# A minibinder against a Pseudomonadota transcriptional regulator

A tryptophan, the only one in the target sequence, shares this site with several arginines, a few acidic residues and a hydrophobic patch. The target is a transcriptional regulator from Pseudomonadota, or possibly one domain of it.

Target sequence: METSIEKACRLVGGQTELAEKVGVTPQAVQQWVARRSAPAERCLSIERATGGVVSRFDLRPDIYGHAELAK

The binder has 82 residues and meets the target through helix 3, helix 4 and the loop between them.

Starting design: SSAEDVVRAYREGDEEAVERALRRLVREEGERLGASEEVMRRILSILRRVIREAREYGDAGSEEALAEAMLEIIRVWAEAYR

Co-folded model of the target and the binder:
């Protein structure tokens, strides 16, 4: 099953491309993919890199996942 | 700013200073945004975890991103439970 971070990589053209857009090393992105999770402080940059297709709420619902309660 | 205080303490590796600055940040921003005491306690717990995870990832140059994330987390949670 594709994780949100894997989807973000796919949408921008790969791990190296995401790393360039976020401003981190490819090794950092590789770590995120292996962990199946992005660090909370990078979620906004990843969201921006995907044009909002993969949001901070998608990446870290344990941190940002409040949308159902806000309704 | 309180978010800059957290980042400064984080950079210096002073765990007690991080905790003090984090409590101040949550109190100031949470009260400004109308968060209840319960919501502010939840936010503080989340931010402690975020700080711990940032150290584990070891992502150089993440301090500005961390400050932005902390403020966004506070706003998101305060608004959700308003």
């Amino acid at each position: 099953m594709e994780t949100s971070i894997e989807k973000a990589c796919r949408l921008v053209g790969g791990q190296t491309e995401l790393a360039e857009k976020v401003g981190v090393t490819p090794q950092a992105v590789q770590q995120w993919v292996a962990r199946r999770s992005a660090p909370a402080e990078r979620c906004l940059s990843i969201e921006r890199a995907t044009g909002g297709v993969v949001s901070r709420f998608d990446l870290r619902p344990d941190i940002y996942g409040h949308a159902e309660l806000a309704k | 700013s309180s978010a800059e205080d957290v980042v400064r303490a984080y950079r210096e590796g002073d765990e007690e200073a991080v905790e003090r600055a984090l409590r101040r940040l949550v109190r100031e921003e949470g009260e400004r945004l109308g968060a209840s005491e319960e919501v502010m306690r939840r936010i503080l717990s989340i931010l402690r975890r975020v700080i711990r995870e940032a150290r584990e990832y070891g992502d150089a140059g993440s301090e500005e991103a961390l400050a932005e994330a902390m403020l966004e987390i506070i706003r998101v949670w305060a608004e959700a439970y308003r």

All structures and binding outcomes here come from computation, and none has been measured. Each mutation is made in the binder, on the running best, which at first is the starting design.

## The faces of helices 3 and 4

Problem: If glutamate 68 were changed to aspartate, would the binder lose grip on the target?

Solution: No, its predicted grip stays about the same. Glu68, on helix 4, rests against target Leu44 and forms a salt bridge with target Arg48. The shorter aspartate holds neither contact, which suggests that they are dispensable or that shifts elsewhere make up for them. Glutamate stays.

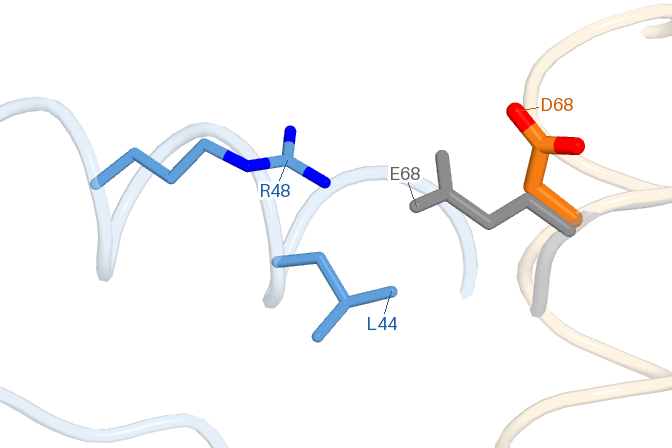
Glutamate 68 to aspartate beside target Leu44 and Arg48, with the old side chain gray, the new one orange and the target's residues blue. Here and below, any dashes link polar atoms that lie close in one sampled model; the text goes by what most predictions agree on, which may be fewer bonds.

Problem: What impact does glutamate 56 to glutamine have on binding strength?

Solution: Predicted binding strength is essentially unaffected. Either side chain at this helix 3 position only grazes target Arg35, so the negative charge seems to add little. The running best is unchanged.

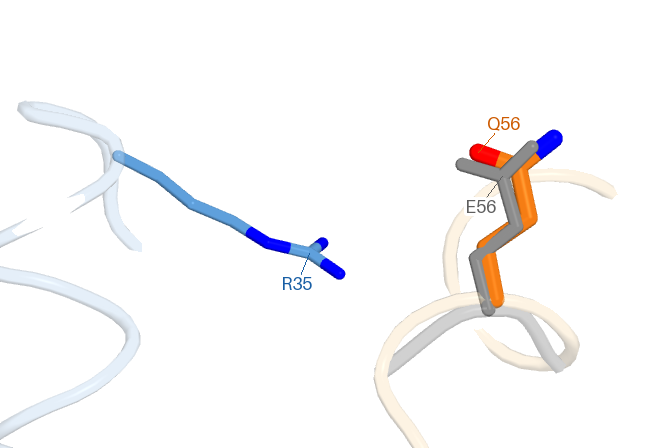
Glutamate 56 to glutamine, with target Arg35.

Problem: Does alanine 80 to lysine weaken or strengthen the association with the target?

Solution: It strengthens the modelled association, and this mutant becomes the running best. Near the end of helix 4, alanine simply touches target His66, whereas the long, amine-tipped lysine hydrogen bonds to that residue's backbone. Binder Trp77 also settles against target Tyr64 and Gly65, although binder Val76 leaves target His66 and binder Tyr81 leaves target Leu69. Both the new bond and the repacking may contribute.

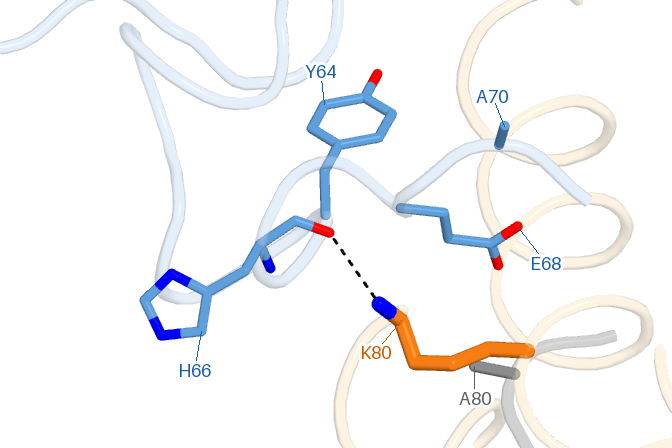
Alanine 80 to lysine, with target Tyr64, His66, Glu68 and Ala70.

Problem: Is the glutamate 56 to aspartate mutant a weaker or stronger partner for the target?

Solution: Apparently neither, by prediction. Both versions make a hydrogen bond to target Arg35 through the binder's backbone, a contact that should depend little on side-chain length. Glu56 remains.

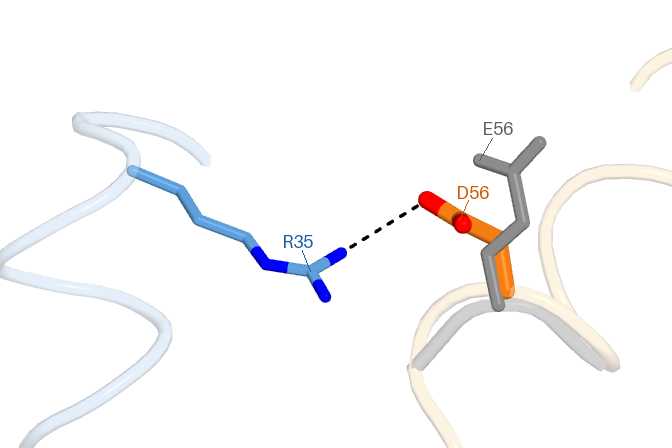
Glutamate 56 to aspartate, with target Arg35.

Problem: Is the isoleucine 46 to tryptophan mutant a stronger or weaker binder than the running best?

Solution: It is predicted to be far weaker and is set aside. Both residues lean from helix 3 onto target Ile63, but the much larger ring finds no new partner, and binder Ala65 loses touch with target Glu41. The added bulk probably disturbs how the helices sit on the target.

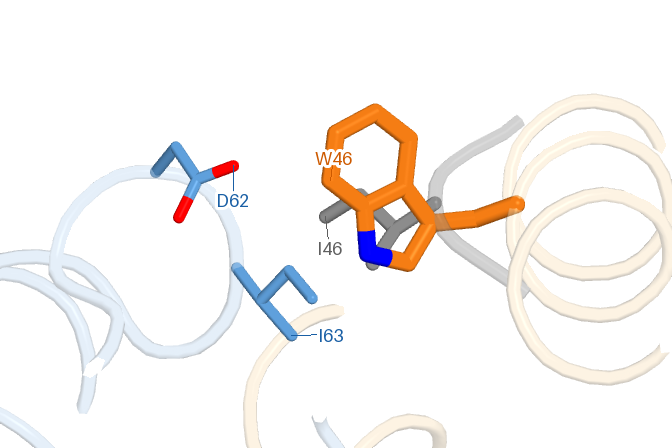
Isoleucine 46 to tryptophan, with target Asp62 and Ile63.

Problem: Where does the glutamate 72 to leucine mutant land relative to the running best?

Solution: Below it in predicted binding. Glu72, on helix 4, lies against target Leu44 and pairs its charge with target Arg56. Leucine touches target Arg56 and Tyr64 but gives up Leu44 and the salt bridge. Hydrophobic contact seems a poor substitute beside this arginine, and glutamate is kept.

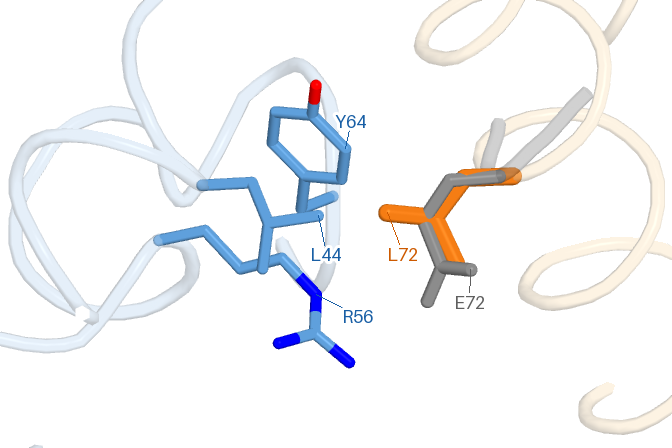
Glutamate 72 to leucine, with target Leu44, Arg56 and Tyr64.

Problem: Would changing valine 50 to proline loosen the binder's grip?

Solution: Yes, its grip is expected to loosen, so valine stays. Proline still touches target Ala40 and Ile63, but it lacks the backbone amide hydrogen that a helix uses for bonding. Distortion of helix 3 could explain why binder Tyr57 parts from target Trp32, and binder Glu68 from target Leu44.

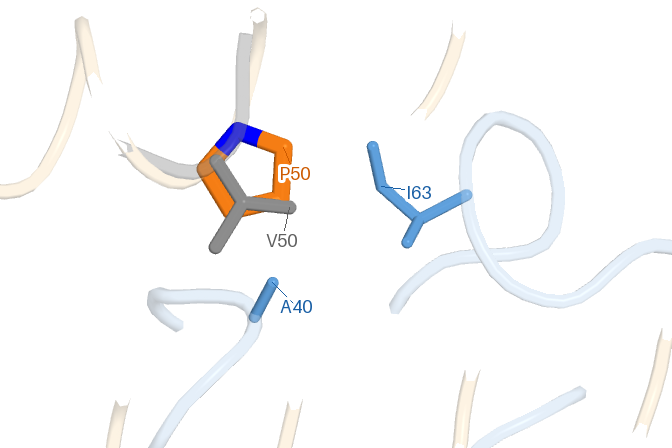
Valine 50 to proline, with target Ala40 and Ile63.

## The loop and the middle of helix 4

Problem: How does aspartate 59 to tyrosine affect binding strength?

Solution: Computed binding strength decreases, and the mutant is dropped. Asp59 forms a salt bridge from the loop to target Arg42, while tyrosine finds no lasting contact. The likely cost is a lost charge pair with nothing to replace it.

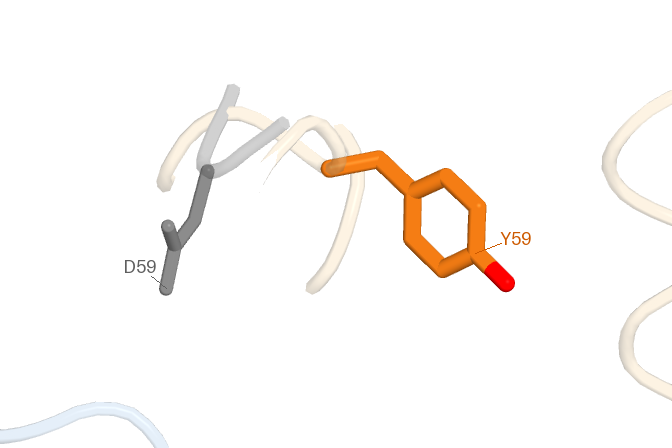
Aspartate 59 to tyrosine, with the old binder overlaid on the new pose and no target residue near enough to draw.

Problem: Does alanine 69 to phenylalanine weaken or strengthen the association?

Solution: It greatly weakens the predicted association, so alanine remains. Ala69, on helix 4, sits against target Glu41. The ring also reaches target Ala40 and Ile63, but binder Val50, Val76 and Trp77 lose their respective contacts with target Ile63, Phe57 and Tyr64. It appears to act as a wedge, gaining local contact at the expense of the wider fit.

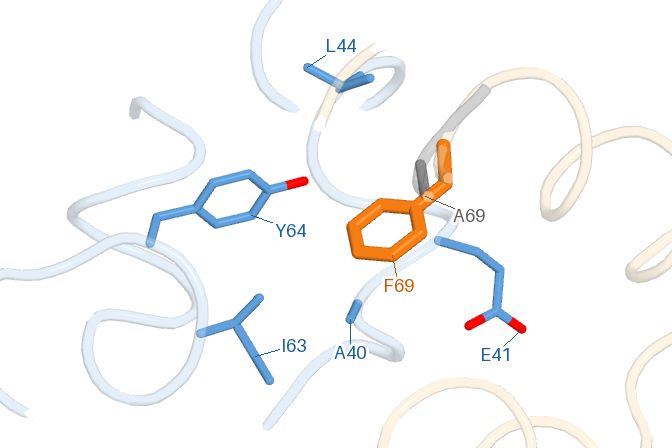
Alanine 69 to phenylalanine, with target Ala40, Glu41, Leu44, Ile63 and Tyr64.

Problem: Does valine 76 to phenylalanine make a weaker or stronger partner?

Solution: Much weaker, it appears from the model, and valine is retained. Val76, on helix 4, meets target Phe57; phenylalanine keeps that contact and adds target Tyr64. The contacts alone do not explain the drop, though crowding is plausible.

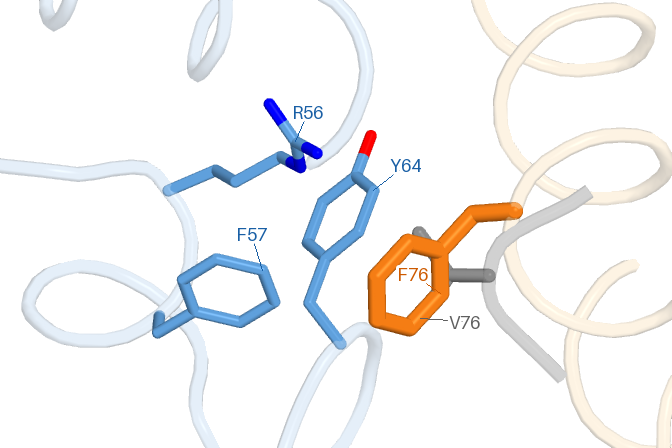
Valine 76 to phenylalanine, with target Arg56, Phe57 and Tyr64.

## The loop and the end of helix 3

Problem: Is the aspartate 59 to glutamate mutant a stronger or weaker binder than the running best?

Solution: Stronger, by prediction, and it becomes the running best, carrying Lys80 with it. Glutamate preserves the salt bridge to target Arg42, now lies against target Ala28 and Trp32, and hydrogen bonds to that tryptophan. One extra methylene seems to let the acid reach the arginine and the indole together.

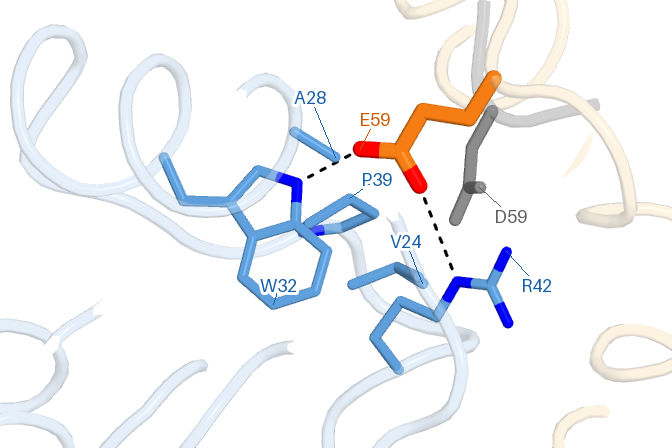
Aspartate 59 to glutamate, with target Val24, Ala28, Trp32, Pro39 and Arg42.

Problem: Where does glycine 61 to glutamate place the binder relative to the running best?

Solution: Below it in modelled binding, so glycine stays. Gly61 only brushes target Arg42, and glutamate makes no stable contact, so the interface offers little explanation. The loop may need a backbone shape that glycine adopts more easily.

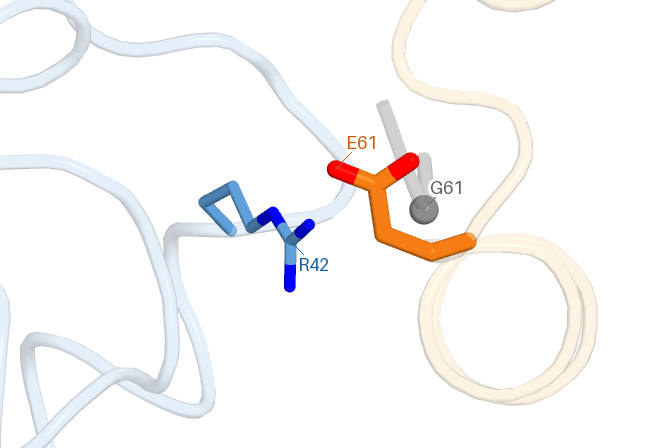
Glycine 61 to glutamate, with target Arg42.

Problem: If glutamate 59 were changed to glutamine, would the binder lose grip?

Solution: Yes, its predicted grip loosens, and glutamate is kept. Glutamine loses the contacts with target Ala28 and Trp32, and the salt bridge to target Arg42 dwindles to a faint touch. Because the two side chains are nearly the same size, charge is probably what holds this one in place.

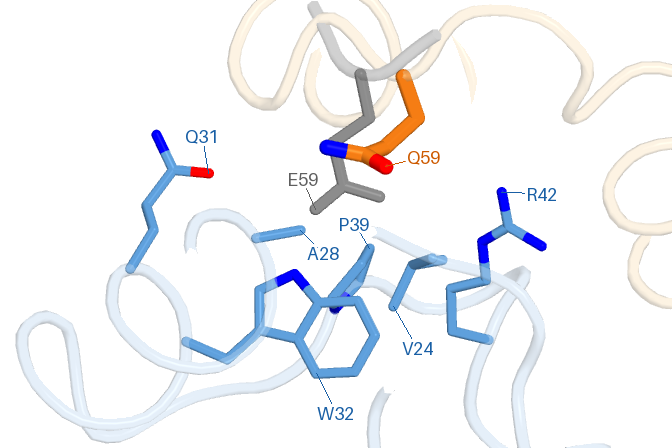
Glutamate 59 to glutamine, with target residues including Ala28, Trp32 and Arg42.

Problem: What does glutamate 59 to leucine do to binding strength?

Solution: Predicted binding strength falls sharply, and the mutant is discarded. Leucine can form neither the salt bridge to target Arg42 nor the hydrogen bond to target Trp32, and it merely skims target Glu41 and Arg42. Despite the nearby aromatic ring, this spot seems to favor an acid over a hydrophobic group.

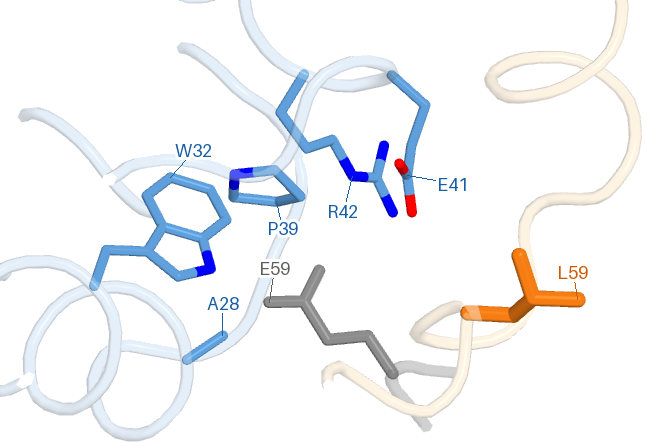
Glutamate 59 to leucine, with target Ala28, Trp32, Pro39, Glu41 and Arg42.

Problem: Does glutamate 56 to glycine weaken or strengthen the association?

Solution: It weakens the computed association, so Glu56 stays. Contact with target Arg35 is marginal before and after, and does not account for the result. Since glutamine and aspartate are both tolerated, a reasonable inference is that glycine's flexibility unsettles the end of helix 3.

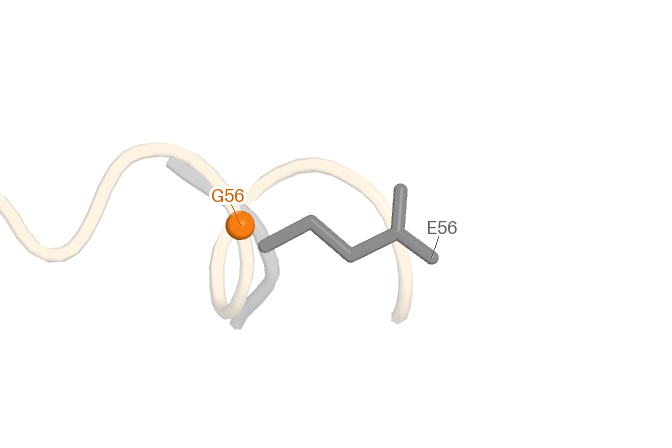
Glutamate 56 to glycine, with no target residue close enough to show.

## Along helix 4

Problem: Is the glutamate 72 to serine mutant a weaker or stronger partner?

Solution: Weaker, the prediction suggests, and it is not carried forward. Serine hydrogen bonds to target Arg56 but loses the salt bridge and the packing against target Leu44. Taken with the leucine mutant, this implies that neither a small polar group nor a hydrophobic one replaces glutamate's charge and reach.

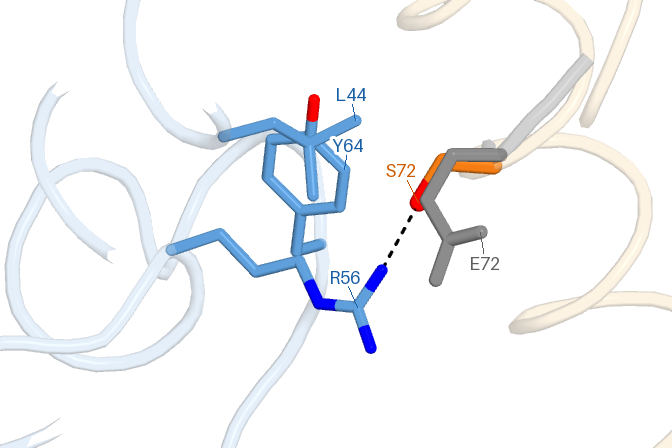
Glutamate 72 to serine, with target Leu44, Arg56 and Tyr64.

Problem: Is the lysine 80 to glutamate mutant a stronger or weaker binder than the running best?

Solution: Far weaker in the model, so lysine remains. The hydrogen bond to the backbone of target His66 disappears, and glutamate finds no steady partner. Reversing the charge may also bring repulsion from nearby target Glu68.

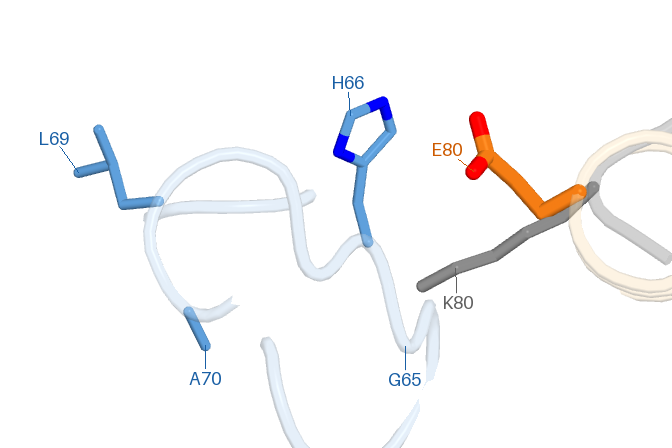
Lysine 80 to glutamate, with target Gly65, His66, Leu69 and Ala70.

Problem: Where does the serine 62 to valine mutant land relative to the running best?

Solution: Above it in predicted binding, so Val62 joins Glu59 and Lys80 in the running best. At the start of helix 4, serine rests on target Glu41, while valine only grazes target Glu41 and Arg42. Binder Lys80 also trades its bond to target His66 for packing against target Leu69. These contacts do not clearly explain the gain, which may arise within the binder.

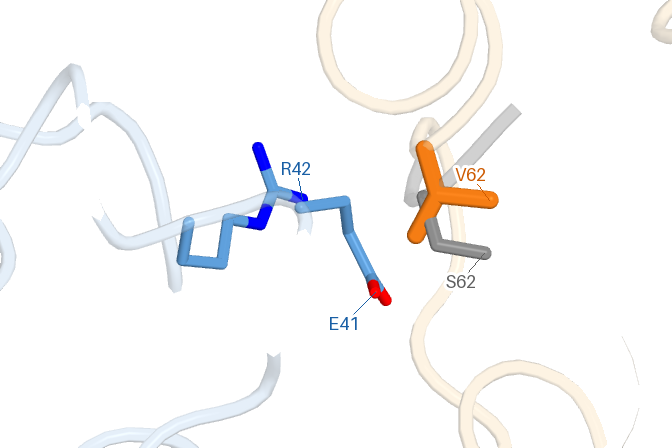
Serine 62 to valine, with target Glu41 and Arg42.

Problem: Would changing isoleucine 73 to phenylalanine loosen the binder's grip?

Solution: Yes, its modelled grip loosens greatly, and isoleucine is kept. Ile73 nestles against target Ile63 and Tyr64, whereas phenylalanine holds only Tyr64. Binder Trp77 loses its hydrogen bond to the backbone of target Ile63, and binder Ile46 and Arg49 pick up contacts with target Glu68. Such scattered changes suggest that the ring forces the interface to rearrange.

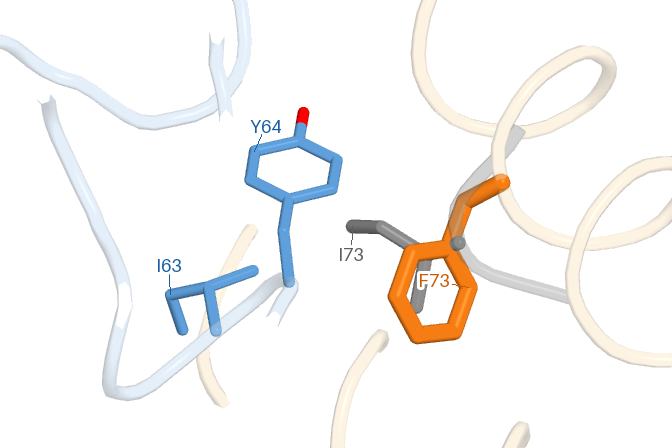
Isoleucine 73 to phenylalanine, with target Ile63 and Tyr64.

## The whole interface

The best design combines alanine 80 to lysine, aspartate 59 to glutamate and serine 62 to valine. It is predicted to bind far better than the starting design, and its interface is modelled with confidence.

Final design: SSAEDVVRAYREGDEEAVERALRRLVREEGERLGASEEVMRRILSILRRVIREAREYGEAGVEEALAEAMLEIIRVWAEKYR

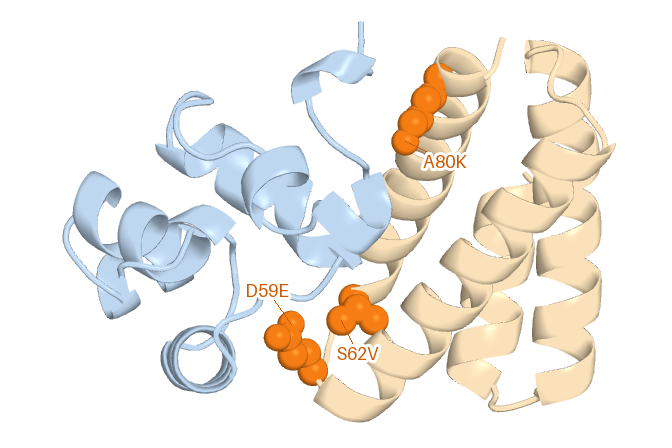
The final complex, with the target pale blue, the binder pale orange and the side chains that differ from the start as orange spheres.

The predictions favor a closely fitted hydrophobic center. Binder Ile46, Val50 and Ile73 gather around target Ile63, with binder Val76 against target Phe57 and the small binder Ala69 against target Glu41. The aromatic replacements tried at 46, 69, 73 and 76 all carry large predicted costs, even when they add contacts.

Around that center, they favor charges with enough reach: binder Glu59 for target Arg42 and Trp32, binder Glu72 for target Arg56, and binder Lys80 near the target's C-terminal stretch. Binder Arg49, Glu53, Tyr57 and Trp77 make polar contacts with target Asp62, Arg60, Ser37 and Ile63 respectively, though no mutant tests their importance.

Elsewhere in the binder, valine is preferred to serine at 62, aspartate is tolerated at 68, and glutamine or aspartate is tolerated at 56. The predictions argue against neutral residues at 59 or 72, an acid at 80, proline at 50, glycine at 56 and glutamate in place of the loop's Gly61.